Mutations in a minibinder against an actinomycete cupin domain-containing protein

Target sequence: MTVTPIDLFSCSLHLHRGGEIQAGPRALDPERDGWRLTAFHAKTDADVHADHWEVHPEAEEVVSCLIGMIRLYLRPEEPGQREEEIRLTAGTAAIVPRGRWHRLELDTPSNVLAVTLPRGSRLEKRTVSRPRGPVPGRAGPGR

Starting binder, 86 residues: NMEGMSPEEKVAEVRRRYRPDLERLRREMAPLRAELRAAIEAGDEDSVREIKEVLEEMEKALAELLIGQYDAIRKALGLETEPPFV

Co-folded model of the target and the binder:
């Protein structure tokens, strides 16, 4: 048996219940059992899919940063509440609670190392309200 | 131009291009890290906060170089992939 290095930035590692680990697809597949360990580098908010909310209903998730600085946002559970921001500097991680919708943004080019249970995961395109340019007395919605 | 280079030679070429900037930035950060340690030992909370802010900007610059180097290596090797959802 030869142990050959795996290019972790070209594939994910899939950790199966029986203890087997194999390199496999990086895409989030809601039909897949077992845990997915994924690492990638990101240069822009698009590279972390900042325009989507994500949820993993069957387990908690580890989201970590080893290079750079990222922001993890948890979607509010009550109307009118603000997104909760967790800033992850190099060498830190967060445990995303089961069933919590979340998204990422970058403070700087960074990496993400995540351990995810993909089964049942969902995505939702984020609706973003954008302020109109500065208008005295009219900042925000309405006018 | 890296046409005709082996994968190993392509990696070495990209690392060579990034090395001066990485080494320069690390050299500049080292005295600030020493100053931070001294401020922590002295209990000088204002200096600790100020030095940490400067180092944060330098950490961003370091991250830009490190991620840029990885991106250039992967492009040189034809190993680009779609970013995954997490």
């Amino acid at each position: 048996m030869t142990v050959t290095p795996i290019d972790l930035f070209s594939c994910s590692l899939h950790l199966h219940r029986g203890g087997e680990i194999q390199a496999g697809p990086r895409a989030l597949d809601p039909e897949r059992d077992g845990w997915r360990l994924t690492a990638f580098h990101a240069k822009t908010d698009a590279d972390v899919h900042a325009d989507h909310w994500e949820v993993h209903p069957e387990a908690e998730e580890v989201v970590s940063c080893l290079i750079g600085m990222i922001r993890l946002y948890l979607r509010p559970e009550e109307p009118g509440q603000r997104e909760e921001e967790i800033r992850l500097t190099a060498g830190t991680a967060a445990i995303v609670p089961r069933g919590r919708w979340h998204r990422l943004e970058l403070d700087t080019p960074s990496n993400v190392l995540a351990v995810t249970l993909p089964r049942g995961s969902r995505l939702e395109k984020r609706t973003v309200s954008r302020p109109r340019g500065p208008v005295p007395g009219r900042a925000g919605p309405g006018r | 131009n890296m046409e005709g280079m082996s994968p190993e030679e392509k990696v070495a070429e990209v690392r060579r291009r990034y090395r001066p900037d990485l080494e320069r930035l690390r050299r500049e950060m080292a005295p600030l890290r020493a100053e931070l340690r001294a401020a922590i030992e002295a209990g000088d909370e204002d200096s600790v906060r100020e030095i940490k802010e400067v180092l944060e900007e330098m950490e961003k610059a370091l991250a830009e170089l490190l991620i840029g180097q990885y991106d250039a290596i992967r492009k040189a090797l034809g190993l680009e992939t779609e970013p995954p959802f997490v």

The site on this cupin domain-containing protein lay mainly across strands and loops. In the starting design, the binder's second helix ran from target M69 and R87, past target I67, P109 and H41, to the target loop bearing D7, F9 and S10. The binder's C-terminal tail reached a further patch that included target R26, F40, H49, H52 and L123. All structures and effects on binding described here were predicted by computation, and none was measured.

Variant 1. D21→E was combined with F85→G. Binder D21, in the first helix, had no lasting contact with the target, while F85, in the tail, lay against target L28, H49, H52, E54 and L123 and made a backbone hydrogen bond to R36. The variant ranked far worse than the starting design and was dropped. It could not be placed reliably on the target. Trading an aromatic ring for flexible glycine was the likelier cause, although neither mutation was tested alone.

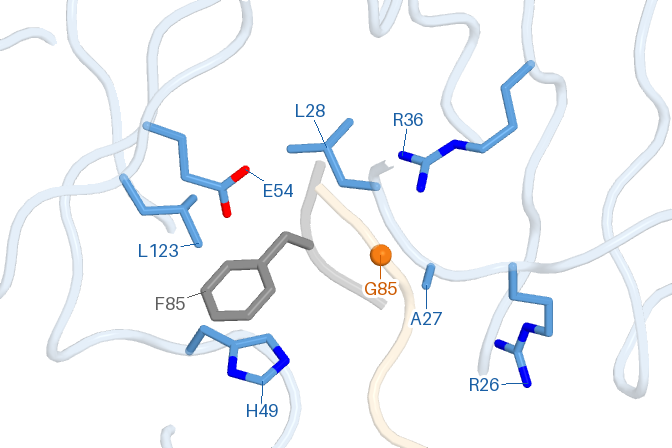
F85→G, overlaid on the earlier pose near target L28, H49, E54 and L123, with the old side chain gray, the new one orange and target residues blue. Only one of the repeated predictions is pictured each time, with dashes for its possible hydrogen bonds; only those that persist from model to model count as bonds in the text.

Variant 2. E64→A shortened a second-helix residue that rested on target P109. Predicted affinity rose, and this became the best design so far. Alanine kept the contact with P109, which suggested that a small nonpolar group suited the proline ring and that the glutamate's charge was unnecessary.

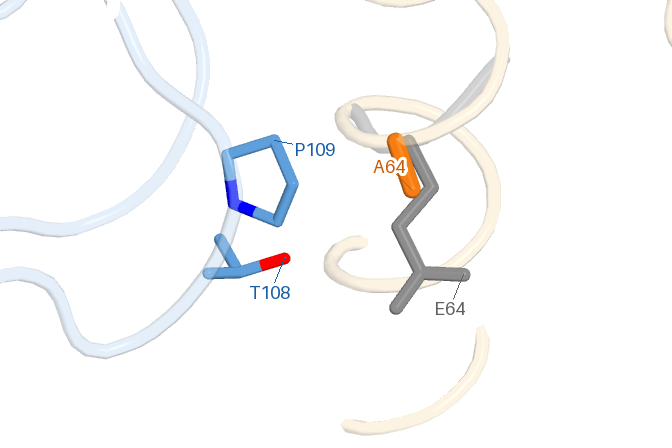
E64→A beside target T108 and P109.

Variant 3. R74→K changed a helix residue that formed a salt bridge with target D7, leaned on F9, and hydrogen-bonded to S10 and the F9 backbone. The result was a far poorer predicted binder, with no dependable pose. Lysine preserved the charge, so the loop probably needed arginine's flat guanidinium group, which can donate hydrogen bonds in several directions.

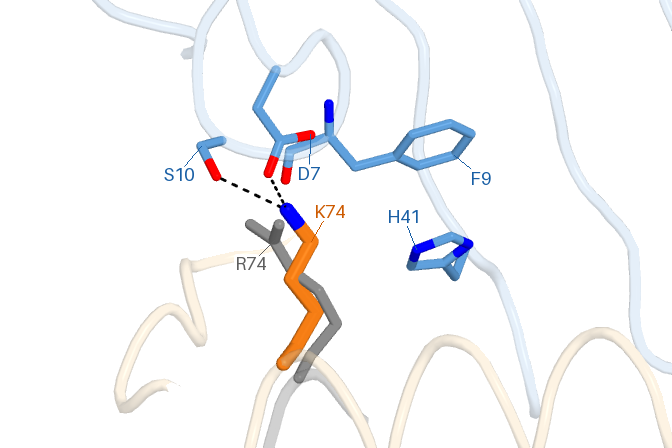
R74→K among target D7, F9, S10 and H41.

Variant 4. F85→P was made alone, replacing the ring that touched target L28, H49, H52 and L123. Predicted affinity fell steeply. No trustworthy complex emerged, so new contacts could not be read. In this sequence background, the tail apparently could not tolerate the loss of the ring, proline's backbone constraint, or both.

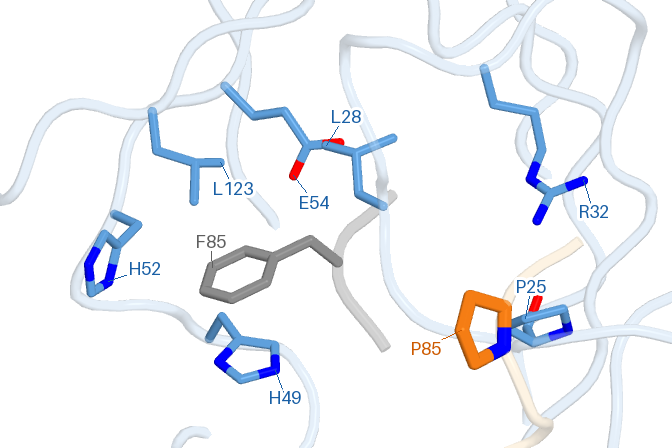
F85→P, overlaid on the earlier pose near target L28, H49, H52 and L123.

Variant 5. I67→V was paired with F85→P. Binder I67 sat in the second helix against target H41, I67, P109 and S110, and F85 occupied the patch around target H49. The pair ranked far worse, and its placement was uncertain. The proline had been enough for such a loss in variant 4, so the effect of valine remained unknown.

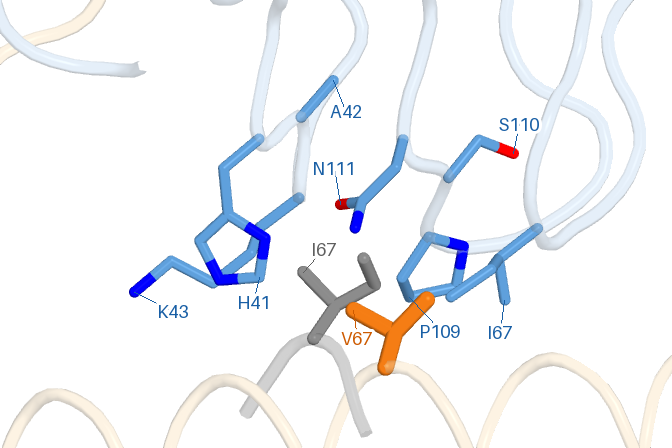
Binder I67→V facing target H41, I67, P109 and S110.

Variant 6. I67→Y, T81→Q and F85→V came together. Binder I67 and F85 had the contacts just described, and T81, in the tail, hydrogen-bonded to target R26 and the F9 backbone. Predicted affinity dropped sharply, leaving no clear binding mode. Tyrosine may have crowded the helix interface, glutamine may have misplaced the hydrogen bonds, or valine may have covered too little of the tail's patch.

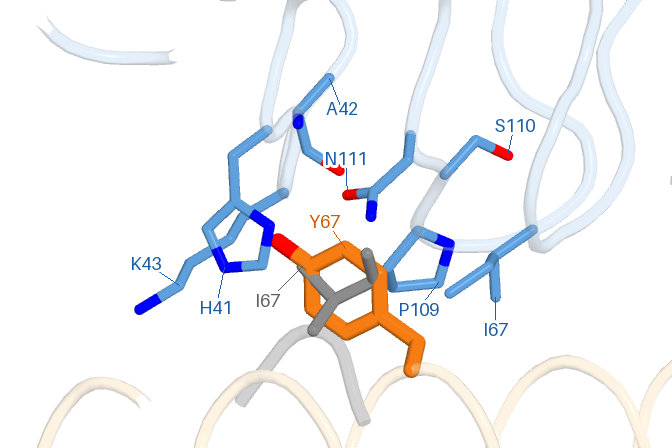
Binder I67→Y near target H41, I67, P109 and S110.

Variant 7. K60→A accompanied F85→S. Binder K60 lay along target M69 and T108, with a backbone hydrogen bond to T108, while the F85 ring reached target L28 and L123. This was a much poorer predicted binder, and its position on the target was unresolved. Both mutations removed nonpolar surface, a plausible cause that could not be divided between them.

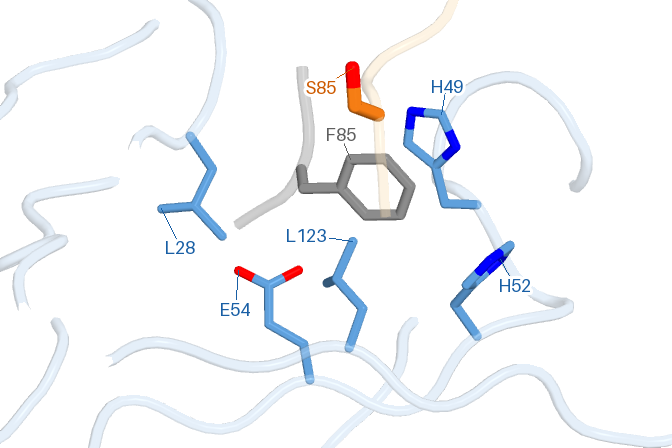
F85→S, overlaid on the earlier pose near target L28, H49, H52 and L123.

Variant 8. The mutations were I67→V, Y70→K and F85→V. Binder Y70 touched target F9 and H41, a helical turn from binder I67 on target P109 and S110, and F85 held the tail's patch. The variant ranked far worse. Without a reliable structure, reduced packing in both helix and tail was only a possible explanation.

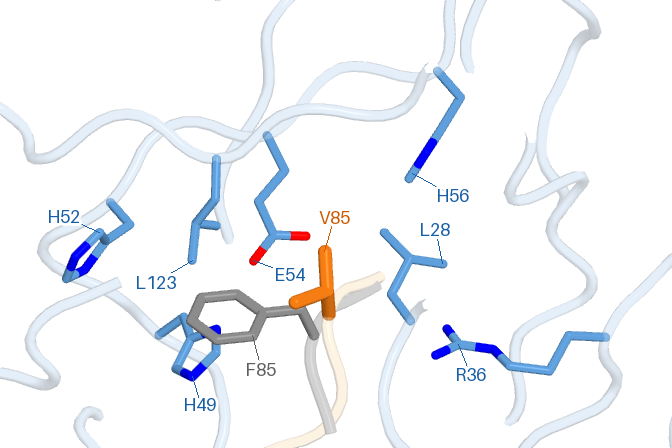
F85→V among target L28, H49, H52, E54 and L123.

Variant 9. I67→M changed only the binder residue facing target H41, I67, P109 and S110. Predicted affinity fell a long way, and no convincing pose remained. Methionine is also hydrophobic and similar in volume, so the spot seemed to depend on isoleucine's compact, branched shape.

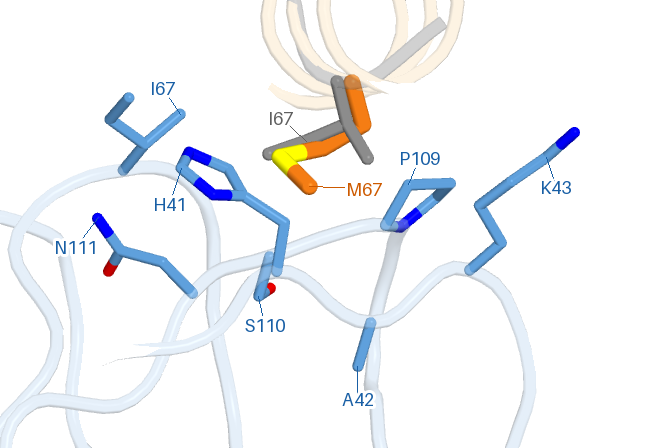
Binder I67→M, overlaid on the earlier pose near target H41, I67, P109 and S110.

Variant 10. E56→W, A63→F and D71→E all fell in the second helix. Binder E56 touched target M69 and formed a salt bridge with R87, A63 grazed target I67, G68, T108 and P109, and D71 formed a salt bridge with target K43. The combination ranked far worse, leaving variant 2 as the best design so far. Its contacts could not be assigned. Phenylalanine may have been too large for the gap, and tryptophan could not supply a salt bridge, but no mutation was isolated.

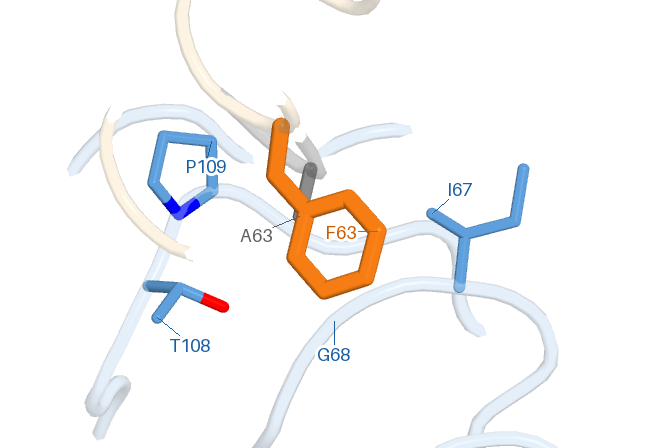
A63→F opposite target I67, G68, T108 and P109.

Variant 11. L62→H was made with Y70→Q. Binder L62 had no persistent target contact, whereas Y70, on the same helix, rested against target F9 and H41. The variant was a better predicted binder, and both mutations were carried forward. H62 stayed clear of the target, while Q70 touched target H41 and hydrogen-bonded to H41 and N111. Binder D71 gained a hydrogen bond to H41, R74 gained contact with it, and V86 reached target L104. Binder I67 lost contact with H41, and the hydrogen bonds from R74 to the target F9 backbone and from T81 to target R26 disappeared. The polar network around H41 probably explained the gain, though a contribution from H62 could not be excluded.

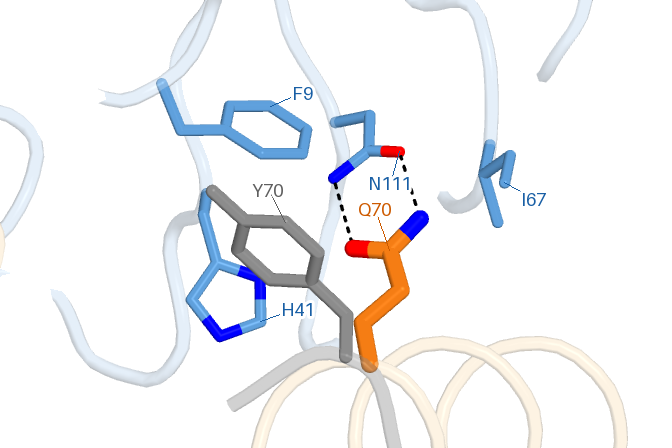
Y70→Q with target F9, H41, I67 and N111.

Variant 12. A63→V, A64→Q and F85→W each enlarged a side chain. Binder A63 brushed the surface around target G68 and T108, A64 touched target P109, and F85 contacted target L28, H49, H52, E54 and L123. Predicted affinity fell heavily, and the variant was set aside. It had no well-defined pose, and crowding at any of these positions could have been responsible.

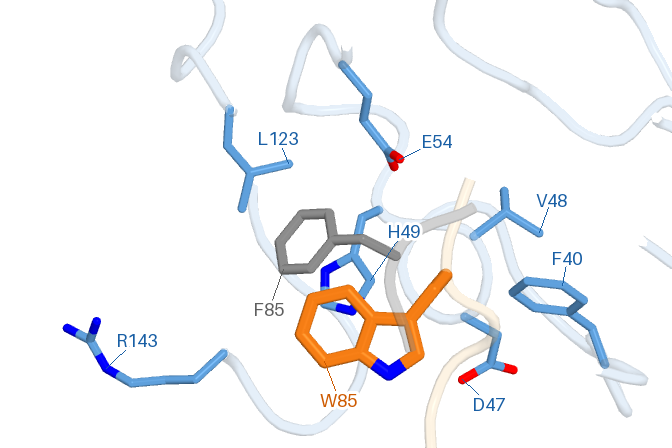
F85→W, overlaid on the earlier pose near target F40, H49, E54 and L123.

Variant 13. V48→A trimmed a residue in the binder's second helix that had no regular contact with the target. The ranking was essentially unchanged, and the mutation was not kept. Alanine made no lasting contact either, consistent with a position outside the interface.

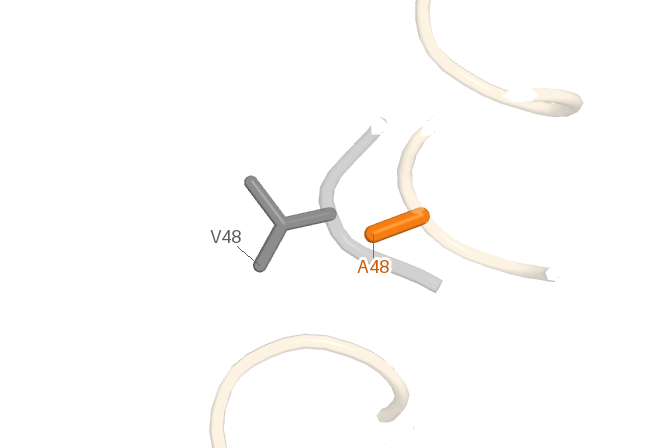
Binder V48→A, with no target residue near enough to draw.

Variant 14. Q69→E, E80→S and F85→P were introduced together. Neither binder Q69 in the helix nor E80 in the tail engaged the target steadily, while F85 still lay on target L28, H49, H52, E54 and L123, with its backbone bond to R36. The variant ranked better and became the best design so far. The pose shifted, and P85 settled against target R26 and A27, while E69 and S80 remained without stable contacts. Binder T81 and P84 gained backbone hydrogen bonds to target K43 and H49, respectively, and D71 came to rest on target H41. In exchange, T81 lost its bond to the target F9 backbone, P83 its backbone bond to target H49, and V86 its contact with target F40. Because F85→P alone had ranked far worse in variant 4, its acceptance here presumably depended on the accompanying mutations, those from variant 11, or both. The contacts did not reveal which.

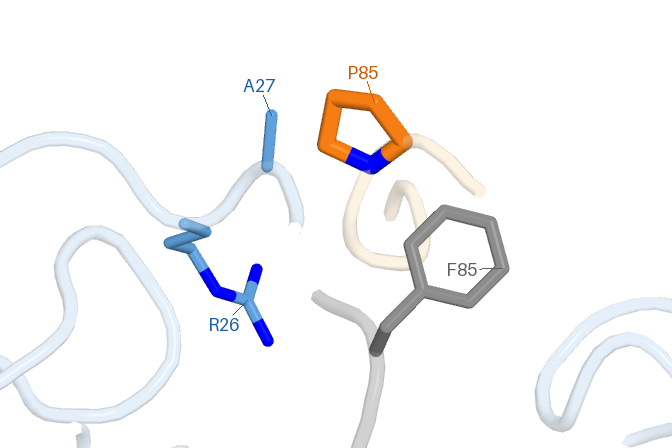
F85→P beside target R26 and A27, with the old binder overlaid on the new pose.

Variant 15. S6→T altered a loop residue near the binder's N terminus that had no steady partner on the target. Predicted affinity held about level, and serine was retained. Threonine also stayed off the target, so its extra methyl group probably had little to act on.

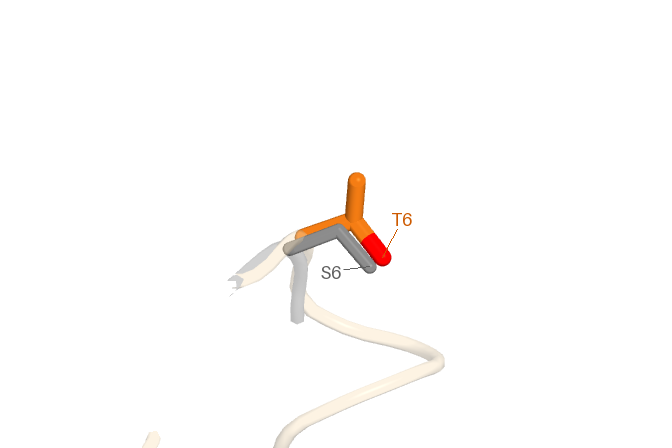
Binder S6→T, with no target residue within drawing range.

Variant 16. P85→Y put an aromatic ring in place of the proline lying on target R26 and A27. This gave a poorer predicted binder and was not carried forward. Y85 recovered much of the earlier phenylalanine arrangement, touching target L28, H49 and L123 and making a backbone hydrogen bond to R36. However, binder T81 lost its backbone bond to target K43, and V86 lost contact with target H49 and H52. The ring seemed to compete with V86 for the same patch.

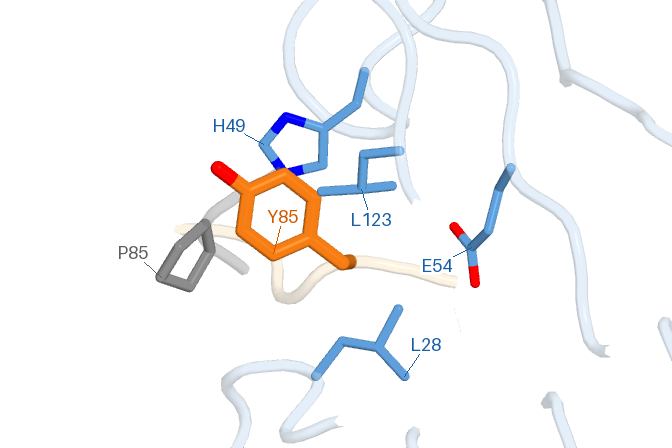
P85→Y near target L28, H49, E54 and L123, with the old binder overlaid on the new pose.

Variant 17. P84→D replaced a tail proline that touched target R26, T38 and F40 and made a backbone hydrogen bond to H49. The variant ranked about the same, so proline stayed. Of those partners, D84 kept only R26, with which it now formed a salt bridge. Binder P83 gained contact with target A46, and P85 lost target A27. The charge pair may have roughly offset the lost contacts.

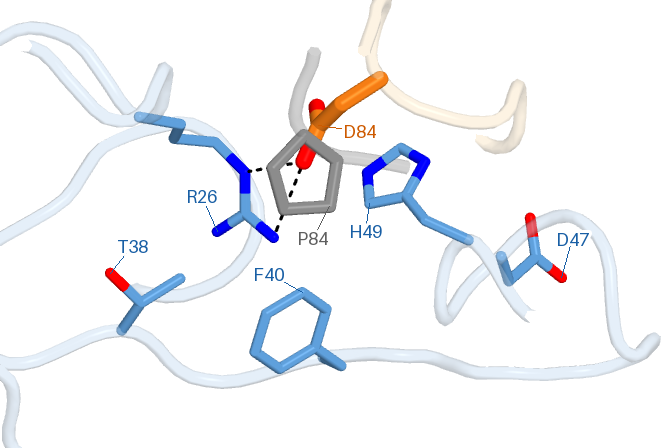
P84→D among target R26, T38, F40, D47 and H49.

Variant 18. V86→A shortened the binder's C-terminal residue, which was nestled against target H49, H52 and L123. Predicted affinity fell, and valine was kept. Alanine only skimmed target A27, and binder D71 no longer lay against target H41. A methyl group was probably too small to hold the tail's end in its patch.

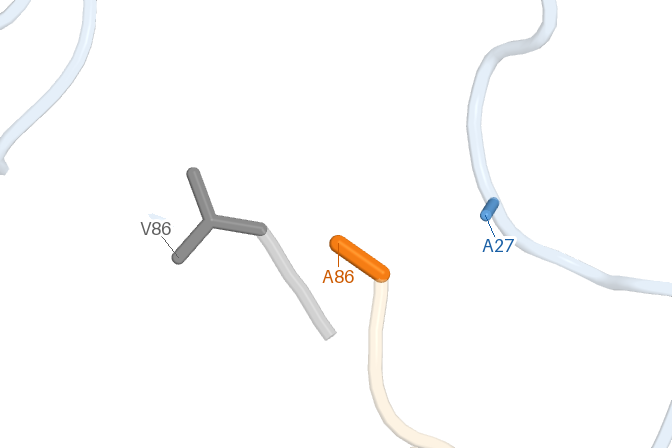
V86→A near target A27, with the old binder overlaid on the new pose.

The best design overall was variant 14, which carried L62→H, E64→A, Q69→E, Y70→Q, E80→S and F85→P. It ranked far better than the starting design, and its interface was predicted with confidence.

Final sequence: NMEGMSPEEKVAEVRRRYRPDLERLRREMAPLRAELRAAIEAGDEDSVREIKEVLEEMEKAHAALLIGEQDAIRKALGLSTEPPPV

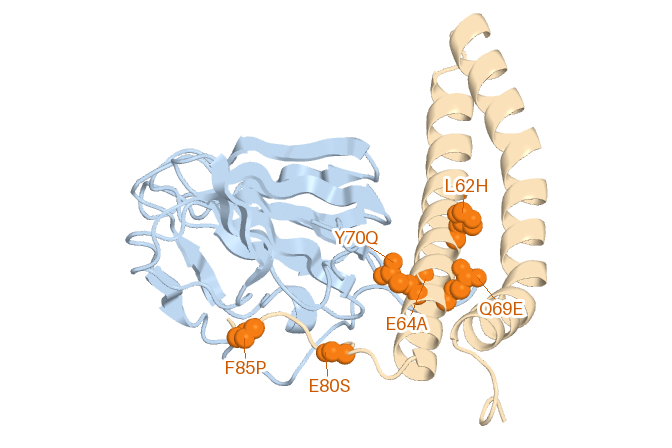
The whole final complex, with the target pale blue, the binder pale orange and the side chains that differ from the start as orange spheres.

Along the binder's second helix, the predictions favored compact nonpolar side chains near target P109, namely alanine at 64 and isoleucine at 67. Further along they favored hydrogen-bonding groups, with binder Q70 and D71 at target H41, and arginine at 74 for the target loop containing D7, F9 and S10. Binder E56 and K60 held contacts at target M69, R87 and T108, although neither was mutated alone.

In the tail, the favored arrangement put P85 on target R26 and A27 and a branched hydrophobic residue, V86, against target H49, H52 and L123. Position 84 accepted either proline or aspartate beside target R26. Position 85 depended on context: every variant that replaced phenylalanine ranked far worse until proline appeared in a changed background with a shifted pose, after which tyrosine ranked below proline.

The predictions argued against lysine at 74, methionine at 67 and alanine at 86, however conservative those mutations looked. Larger residues at 63 were also suspect, though they were tested only in combination.